# Designing a nanobody against L-fuculose-phosphate aldolase

The target is L-fuculose-phosphate aldolase from Bacillota.

Target sequence: MLMIEERKKIVEFGKKLITEGLTTGTGGNISIVDREKGYFAISPSGIDYFETEIEDIVIMDLEGNVVEGKRKPSSEFEMHRLIYLNREESGAVVHCHSTFATVLACNRMDLPASNYIIADAGGKDIKCAEYATFGTREIGEKAVEAMVGRRACLQANHGQITFGKTLESAFNLAKTVEQLSKIHVFASACGKPVIIDDEEVENIVHRFQNYGQSTKEEQ

Starting nanobody, numbered sequentially along the chain: QVQLVESGGGVVQPGRSLRLSCAASGFTFRFYAMGWYRQAPGKQRELVASIGSLGDKTNYADSVKGRFTISRDNSKNTMYLQMNSLKPEDTAVYYCATLDSGPYGEAEYWGQGTQVTVSS

Computed backbone of the complex, before any changes:
């Protein structure tokens, strides 16, 4: 069985998509890449997250072919594959239908710097990718375009997608995108959000690169 | 839109070499597996060689194994076919194409073709 430890993580984090309120039903999908072998493990299509077992996880190559598994992979595997092809630093991808990110996506709005934590995504904003039909290669192409210089994007009339070096990092960013979206929606509802200017966001990005134990934890 | 432009065809003597190029534009080249096909007069278009989006996986028709080499340069949005030890039966119009499911997928978009003629 290929990628056993990655499969276990996908099963665990699939449940967390539901329990942390980032998706409902069988929406969303999660993957982890093994770049040395040229494979990625991805959640299956249409299986309840609490009934998903490690055998239900599908192994694909970076050309989009199934290598191992009896289940159909997520119908949205192309956007995971294209992120791995486009971003060498990516190790895991999380896609979900989180409510507030989807609200902004339904308006085809970018998420601006209404809150300073947006710097965690790599810059002043999180773009909304242009609309494309789910499950197509085009939805992945639009997501990759929207994520230039970022680790996240919103997806028009659909949801959000994030990546990170690890599944934990990608998942935590998905939670941050949802929280930032919620803050922006509610700030807009009760007033007019004051957006942090570009220079200050760049300052915060640099402060985050040195924040915490980035020089201490690695020692 | 998607454009695939073949070049490098011509008339050559048996045993000689040619190098075909396929210049791609209007799409993100590195996301697509690519293939070379050929069509001889009165015959069906056939796969000659294919290459995955990363360039590391290749597939060849039995009739060209050991003689032809497919390659790609994603930084230049170009695919190549090096054709060595050419035979009269290699005479055909050569087409480049995008593939839908890696190097074993089916063709989606086609170029206009370039003529290769091998004759003494």
């Amino acid at each position: 069985m290929l990628m056993i430890e990655e499969r276990k993580k996908i099963v665990e984090f699939g449940k967390k998509l539901i329990t942390e309120g980032l998706t409902t039903g069988t929406g969303g999908n999660i993957s982890i890449v093994d770049r040395e072998k040229g494979y990625f493990a991805i959640s299956p299509s249409g299986i309840d997250y609490f009934e998903t077992e490690i055998e239900d996880i599908v192994i694909m190559d970076l050309e989009g072919n199934v290598v191992e598994g009896k289940r159909k992979p997520s119908s949205e595997f192309e956007m995971h594959r294209l992120i791995y092809l486009n971003r060498e630093e990516s190790g895991a991808v999380v896609h979900c239908h989180s409510t507030f990110a989807t609200v902004l996506a339904c308006n085809r709005m970018d998420l601006p710097a209404s809150n300073y934590i947006i710097a965690d995504a790599g810059g002043k904003d999180i773009k909304c990718a242009e609309y494309a039909t789910f499950g197509t290669r085009e939805i992945g192409e639009k997501a990759v375009e929207a994520m230039v210089g970022r680790r996240a994007c919103l997806q028009a009339n659909h949801g959000q997608i994030t990546f990170g070096k690890t599944l934990e990092s990608a998942f935590n960013l998905a939670k941050t995108v949802e929280q930032l979206s919620k803050i922006h929606v509610f700030a807009s509802a009760c007033g007019k959000p004051v957006i942090i200017d570009d220079e200050e966001v760049e300052n915060i990005v640099h402060r985050f690169q040195n924040y915490g134990q980035s020089t201490k934890e690695e020692q | 839109q998607v454009q695939l432009v073949e070049s490098g065809g011509g008339v050559v003597q048996p045993g000689r070499s040619l190098r075909l190029s396929c210049a791609a534009s209007g799409f993100t080249f590195r996301f697509y597996a690519m293939g070379w096909y050929r069509q001889a007069p009165g015959k069906q278009r056939e796969l000659v060689a294919s290459i995955g989006s990363l360039g590391d996986k290749t597939n060849y028709a039995d009739s060209v194994k050991g003689r032809f080499t497919i390659s790609r340069d994603n930084s230049k949005n170009t695919m190549y076919l090096q054709m060595n030890s050419l035979k009269p039966e290699d005479t055909a119009v050569y087409y480049c194409a995008t593939l839908d499911s890696g190097p074993y997928g089916e063709a989606e978009y086609w170029g206009q073709g370039t003529q290769v003629t091998v004759s003494s």

All structures and binding outcomes here are inferred by computation, not measured.

## 1. R30S/G102R

R30S/G102R is a poorer predicted binder than the starting design, which remains the incumbent. In the binder's CDR1, R30 hydrogen-bonds to target N86, while G102 in CDR3 only grazes target E63. Serine may be too short to keep that bond, or arginine too bulky for the glycine site, but the variant cannot be placed reliably on the target.

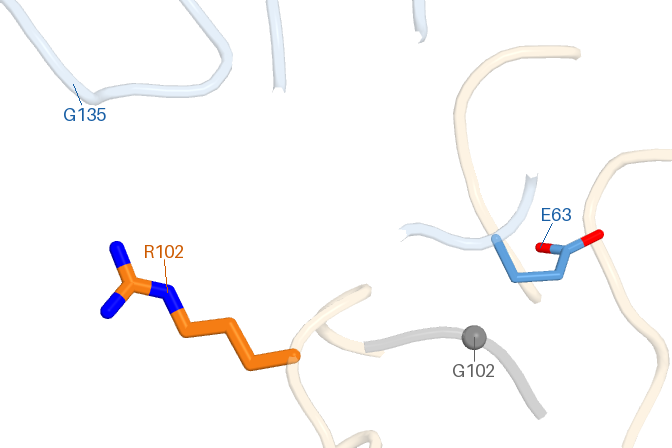
G102R laid onto the incumbent's pose, with the old residue gray, the new orange, and target E63 and G135 blue. The close-ups each come from a single predicted structure, whose polar contacts are dashed; the text follows the consensus of the predictions, so the two can differ.

## 2. A33V/D100I/S101T

A33V/D100I/S101T gives a far poorer predicted binder. Binder D100 makes a backbone hydrogen bond to target R137, while binder A33 and S101 lightly touch target E63. Three β-branched replacements could distort the loops, although the uncertain pose implicates no single edit.

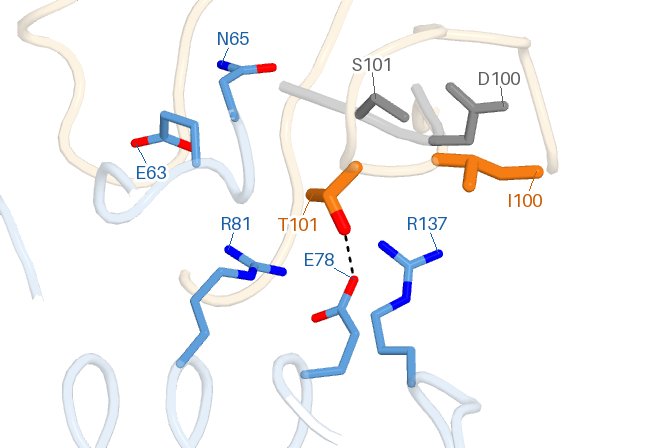
S101T and D100I with target E63, N65, E78, R81 and R137.

## 3. L54Y

L54Y alone makes a much poorer predicted binder. The incumbent's CDR2 leucine rests against target L62 and L85 and forms a backbone hydrogen bond to target E63. No dependable pose emerges with tyrosine, suggesting that this hydrophobic patch accommodates leucine more readily than a large, rigid ring.

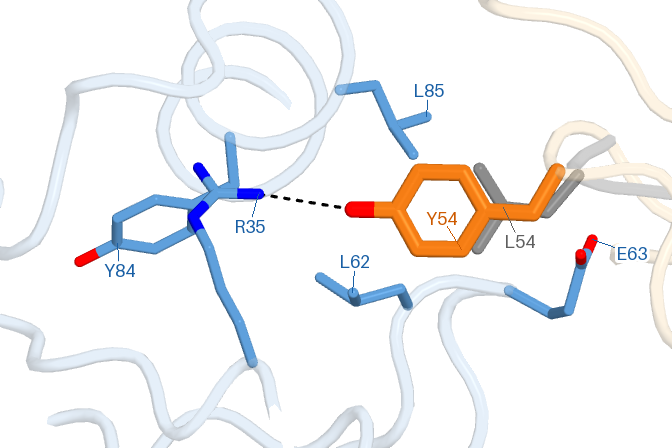
L54Y with target R35, L62, E63, Y84 and L85.

## 4. D100G/S101D

With D100G/S101D, the nanobody is a far poorer predicted binder. Glycine may loosen the binder backbone where it bonds to target R137, and aspartate at 101 brings negative charge near target E63. Neither explanation can be checked without a reliable pose.

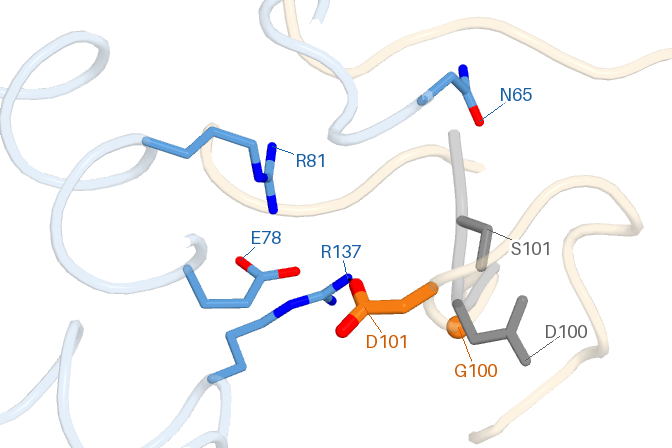
S101D and D100G with target N65, E78, R81 and R137.

## 5. F31R/D100Q

F31R/D100Q is a much poorer predicted binder, with no settled placement. Binder F31 lies against target L82, L85, N86, E141 and V144 and makes a backbone hydrogen bond to target R81. Charged arginine probably suits that partly hydrophobic surface less well, though D100Q may also disturb the bond to target R137.

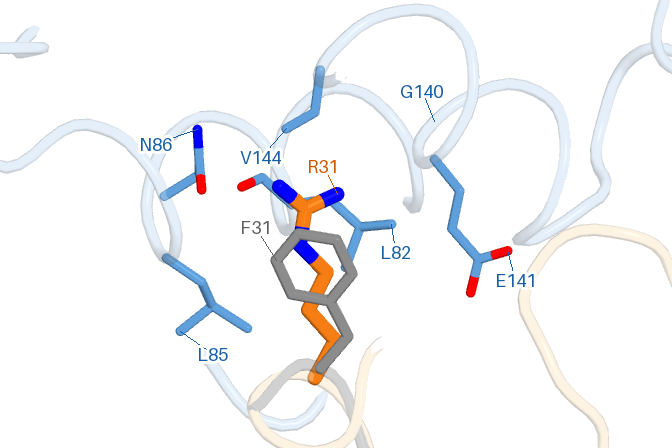
F31R laid onto the incumbent's pose, with target L82, L85, N86, E141 and V144.

## 6. S101T

S101T yields a better predicted binder and becomes the incumbent. Serine brushes target E63 and N65; threonine also reaches target G64, F77, E78 and R137, all lightly. Binder G102 gains a backbone-to-backbone hydrogen bond with target E63.

Threonine keeps the hydroxyl and adds a methyl group, which may fill space and steady CDR3. The loss in variant 2 therefore seems to stem from its other edits or their combination with this one.

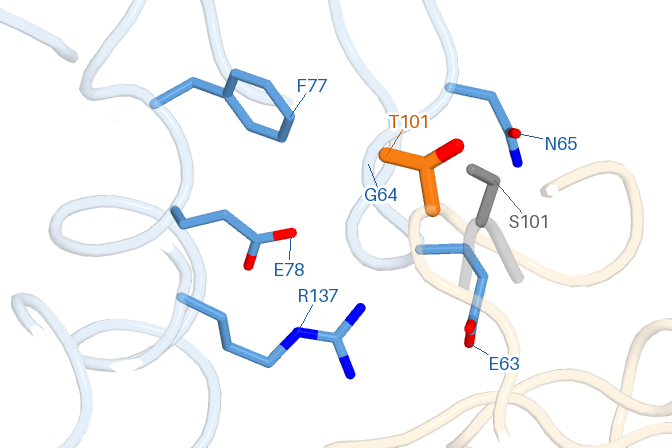
S101T with target E63, G64, N65, F77, E78 and R137.

## 7. Y32Q

Y32Q is a far poorer predicted binder than the new incumbent. Binder Y32 both leans against target R137 and hydrogen-bonds to target E141. Glutamine can form hydrogen bonds but lacks the ring's flat surface and reach, which may explain why no convincing pose remains.

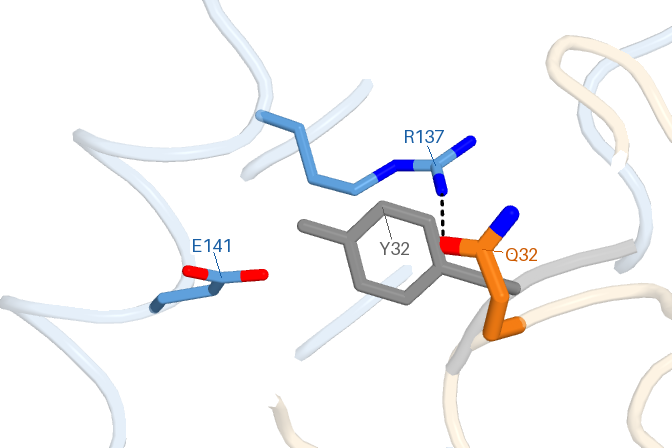
Y32Q with target R137 and E141.

## 8. F31M/Y32W/L99P

F31M/Y32W/L99P produces a much poorer predicted binder whose placement is uncertain. Methionine replaces the ring against target L82, L85 and V144, and tryptophan lacks tyrosine's hydroxyl for target E141. Binder L99 makes a backbone hydrogen bond to target R137, which proline could upset by constraining the loop. Any of these changes may contribute.

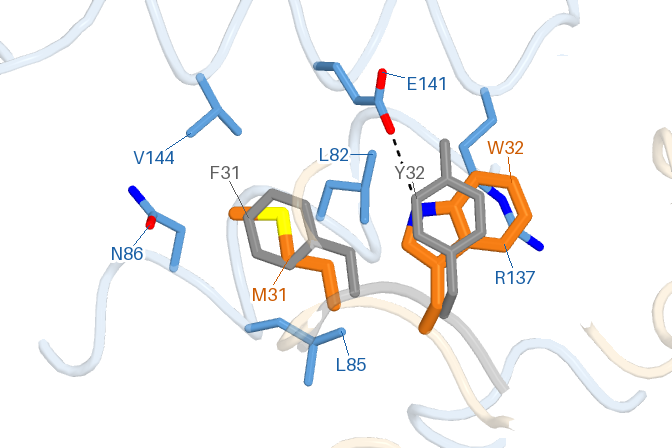
F31M and Y32W with target L82, L85, N86, R137, E141 and V144.

## 9. R30M/F31M

The R30M/F31M variant is a far poorer predicted binder. Methionine cannot match arginine's hydrogen bonding to target N86, and its flexible chain may cover target L82 and L85 less well than phenylalanine. Hydrophobicity alone may be insufficient here, though there is no trustworthy pose to inspect.

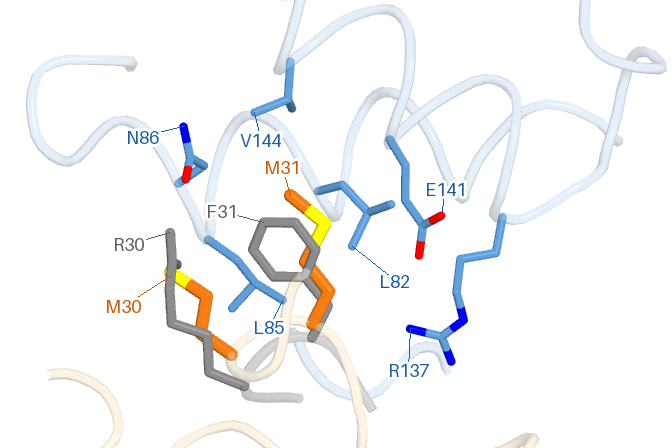
F31M and R30M with target L82, L85, N86, R137, E141 and V144.

## 10. S53D/K57R/P103G

S53D/K57R/P103G makes a much poorer predicted binder, without a clear pose. Binder S53 hydrogen-bonds to target E63, binder P103 rests on that glutamate, and binder K57 forms a salt bridge with target D61. Aspartate could repel the glutamate, glycine gives up proline's rigidity, and arginine keeps lysine's charge but changes its geometry. Their effects cannot be separated.

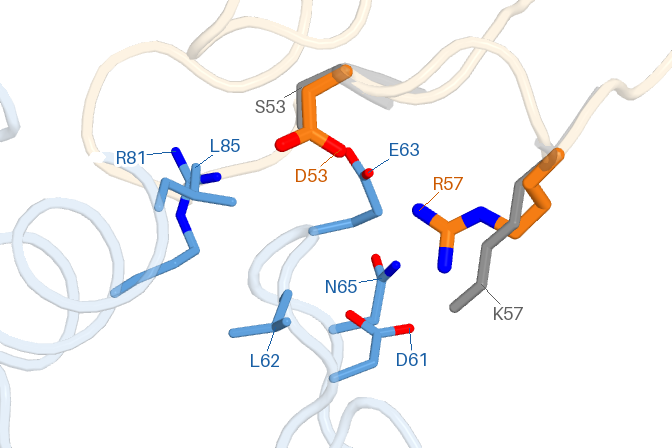
S53D and K57R laid onto the incumbent's pose, with target D61, L62, E63, N65, R81 and L85.

## 11. L54F/Y104L

L54F/Y104L is a far poorer predicted binder. Binder L54 sits against target L85, whereas binder Y104 only skims target N65. The new contacts are uncertain, but the result echoes L54Y and is consistent with a ring fitting badly at 54. Y104L may contribute too.

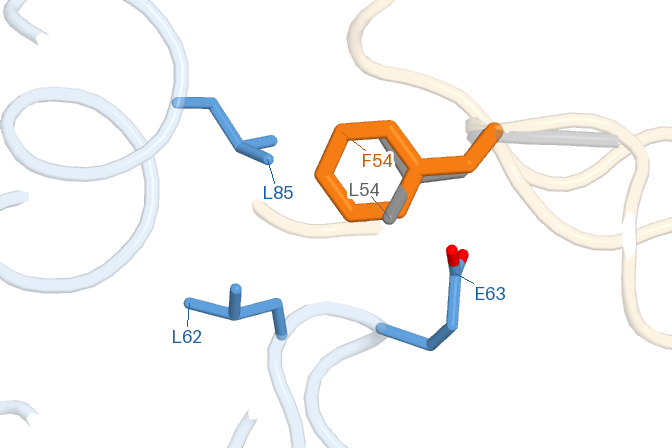
L54F laid onto the incumbent's pose, with target L62, E63 and L85.

## 12. K57T

K57T gives a much poorer predicted binder. Short, neutral threonine cannot reproduce lysine's salt bridge to target D61, and the variant finds no reliable pose. With binder D56 still close to target E63, removing the positive charge may leave CDR2 too acidic for this patch.

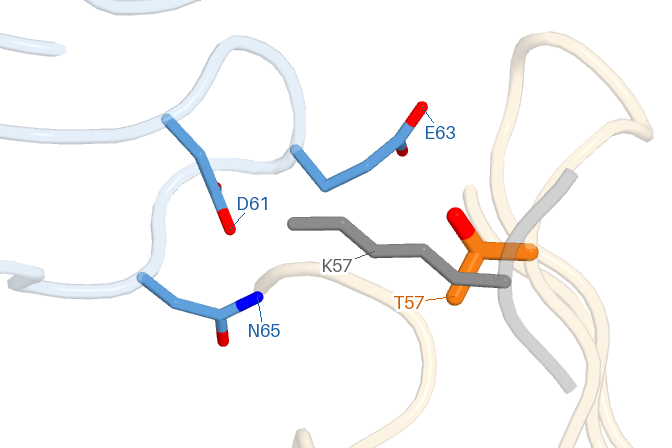
K57T with target D61, E63 and N65.

## 13. R30Y/Y32W/T101A

With R30Y/Y32W/T101A, the design is a far poorer predicted binder and cannot be confidently positioned. The CDR1 edits replace the hydrogen-bond partners of target N86 and E141, while alanine strips the hydroxyl and methyl from binder T101. Both variants containing Y32W fare badly, but neither isolates it.

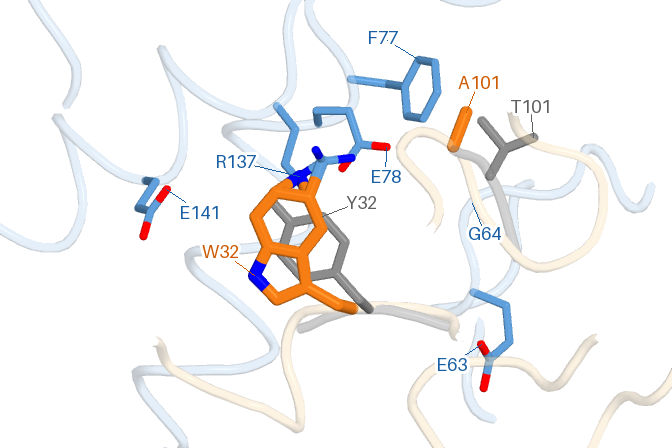
T101A and Y32W with target E63, G64, F77, E78, R137 and E141.

## 14. R30T/F31V/T101N

R30T/F31V/T101N yields a much poorer predicted binder. The shorter CDR1 side chains may fall short of target N86 and the patch around target L85, and asparagine loses threonine's β-branching at binder position 101. With the pose unresolved, these remain possibilities.

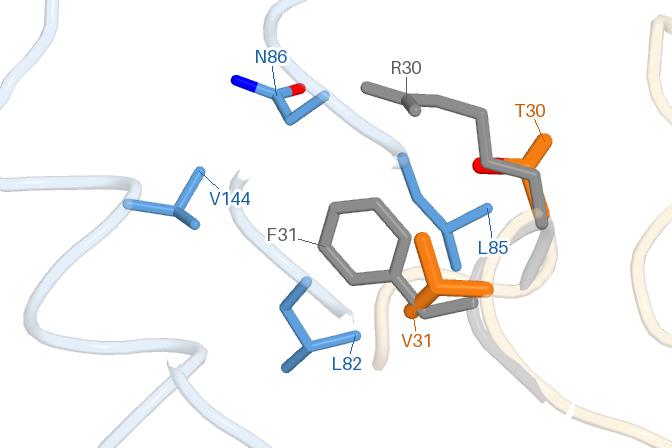
F31V and R30T laid onto the incumbent's pose, with target L82, L85, N86 and V144.

## 15. D56R

D56R is a far poorer predicted binder, lacking a dependable pose. Binder D56 lies near the like charge of target E63, so reversing its charge might be expected to help. The incumbent's contacts do not explain the loss, although the edit does put a second positive charge beside binder K57.

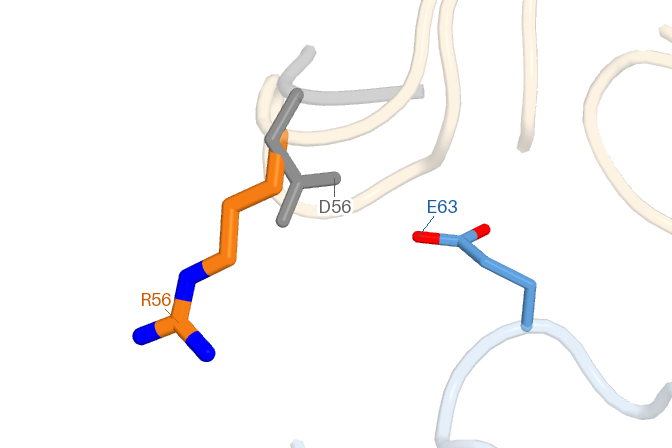
D56R with target E63.

## 16. R30W/L54R/L99E

R30W/L54R/L99E makes a much poorer predicted binder. It removes the arginine that bonds to target N86, puts a charge against hydrophobic target L85, and alters a residue with a backbone bond to target R137. Burying charge at binder position 54 is plausibly costly, but no clear pose supports a single cause.

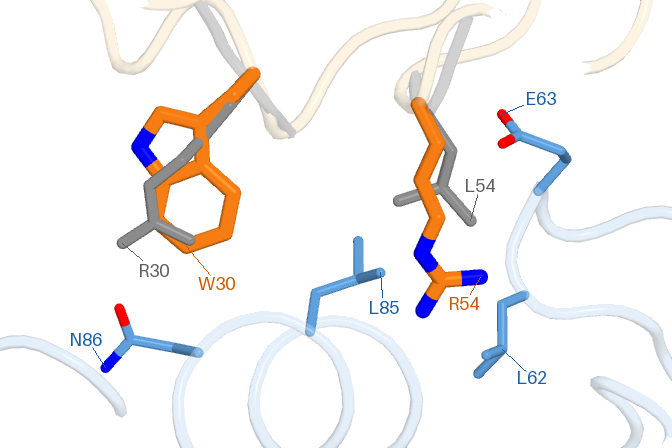
L54R and R30W laid onto the incumbent's pose, with target L62, E63, L85 and N86.

## 17. D56R/K57T

D56R/K57T is a far better predicted binder, and both edits join S101T in the incumbent. The salt bridge to target D61 and the like-charge pairing with target E63 both disappear. Binder R56 and T57 each make a backbone hydrogen bond to target E63; the arginine also packs against it, and the threonine adds a side-chain hydrogen bond.

Neighboring contacts shift as well. Binder G55 gains a backbone bond to target E63, and binder L54 now packs against that glutamate. Binder S53 trades its bonds to target E63 for one to target R81, and binder G102 loses its backbone bond.

Each edit alone gives a far poorer predicted binder, so the benefit belongs to the pair. Together they may let CDR2 settle around the glutamate in a way that neither permits separately.

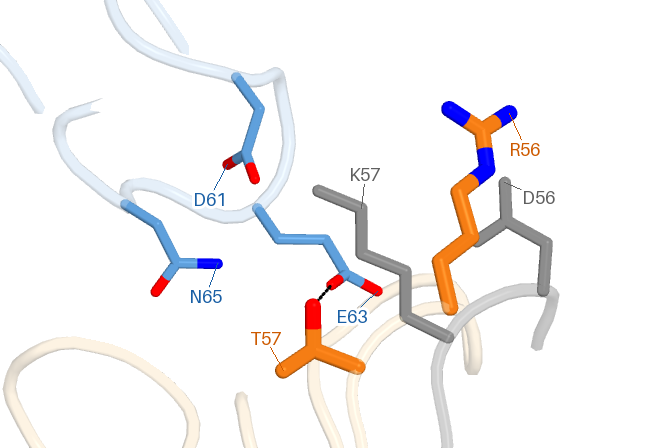
K57T and D56R with target D61, E63 and N65.

## 18. P103L/Y104N/G105R

P103L/Y104N/G105R gives a better predicted binder, and all three edits are kept. Binder P103 and Y104 only graze target N65, and their replacements make no persistent contact. Binder G105 has no steady partner, but R105 hydrogen-bonds to target N65 and the backbone of target E63.

Binder T101 now packs against target E78 and R137, while binder D100 loses its backbone bond to the latter. Arginine's reach plausibly helps, though the other edits may contribute by reshaping CDR3.

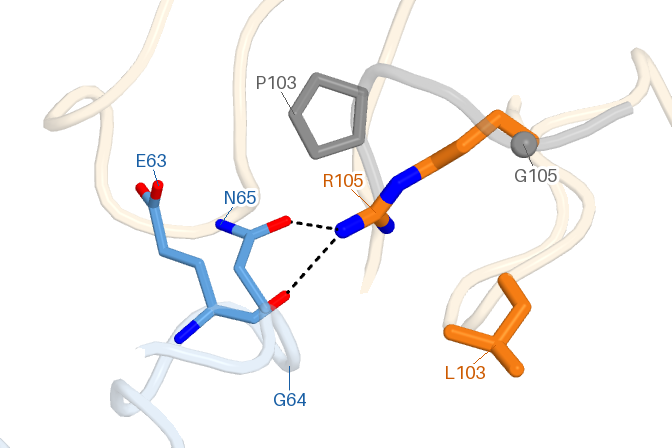
G105R and P103L with target E63, G64 and N65.

## The final design

The best design overall carries D56R/K57T/S101T/P103L/Y104N/G105R. It is a far better predicted binder than the start, with a confidently modelled interface.

Final sequence: QVQLVESGGGVVQPGRSLRLSCAASGFTFRFYAMGWYRQAPGKQRELVASIGSLGRTTNYADSVKGRFTISRDNSKNTMYLQMNSLKPEDTAVYYCATLDTGLNREAEYWGQGTQVTVSS

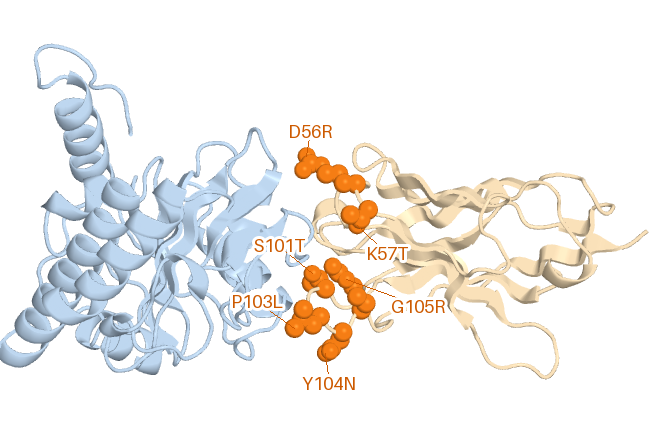
The final complex, with the target pale blue, the binder pale orange and side chains that differ from the start as orange spheres.

## What this target wants from a binder

In the binder's CDR1, the predictions favor keeping R30 as a hydrogen-bond donor to target N86, aromatic F31 against target L82 and L85, and Y32's ring and hydroxyl at target R137 and E141. Only Y32 is tested alone.

In CDR2, they favor aliphatic L54 against target L62 and L85, a small hydroxyl at 53 for target R81, and R56 paired with T57 so that the loop surrounds target E63 with hydrogen bonds.

In CDR3, they favor threonine at 101, which in the final model packs against target R137 and hydrogen-bonds to target E78. They also favor a long donor, R105, alongside binder L103 and N104. Binder L99's backbone bond and binder E108's salt bridge further engage target R137.

The predictions argue against tyrosine at binder position 54, glutamine at 32, and either D56R or K57T without its partner. Less directly, they discourage other bulky or charged residues at 54 and replacement of binder R30, F31 or D100.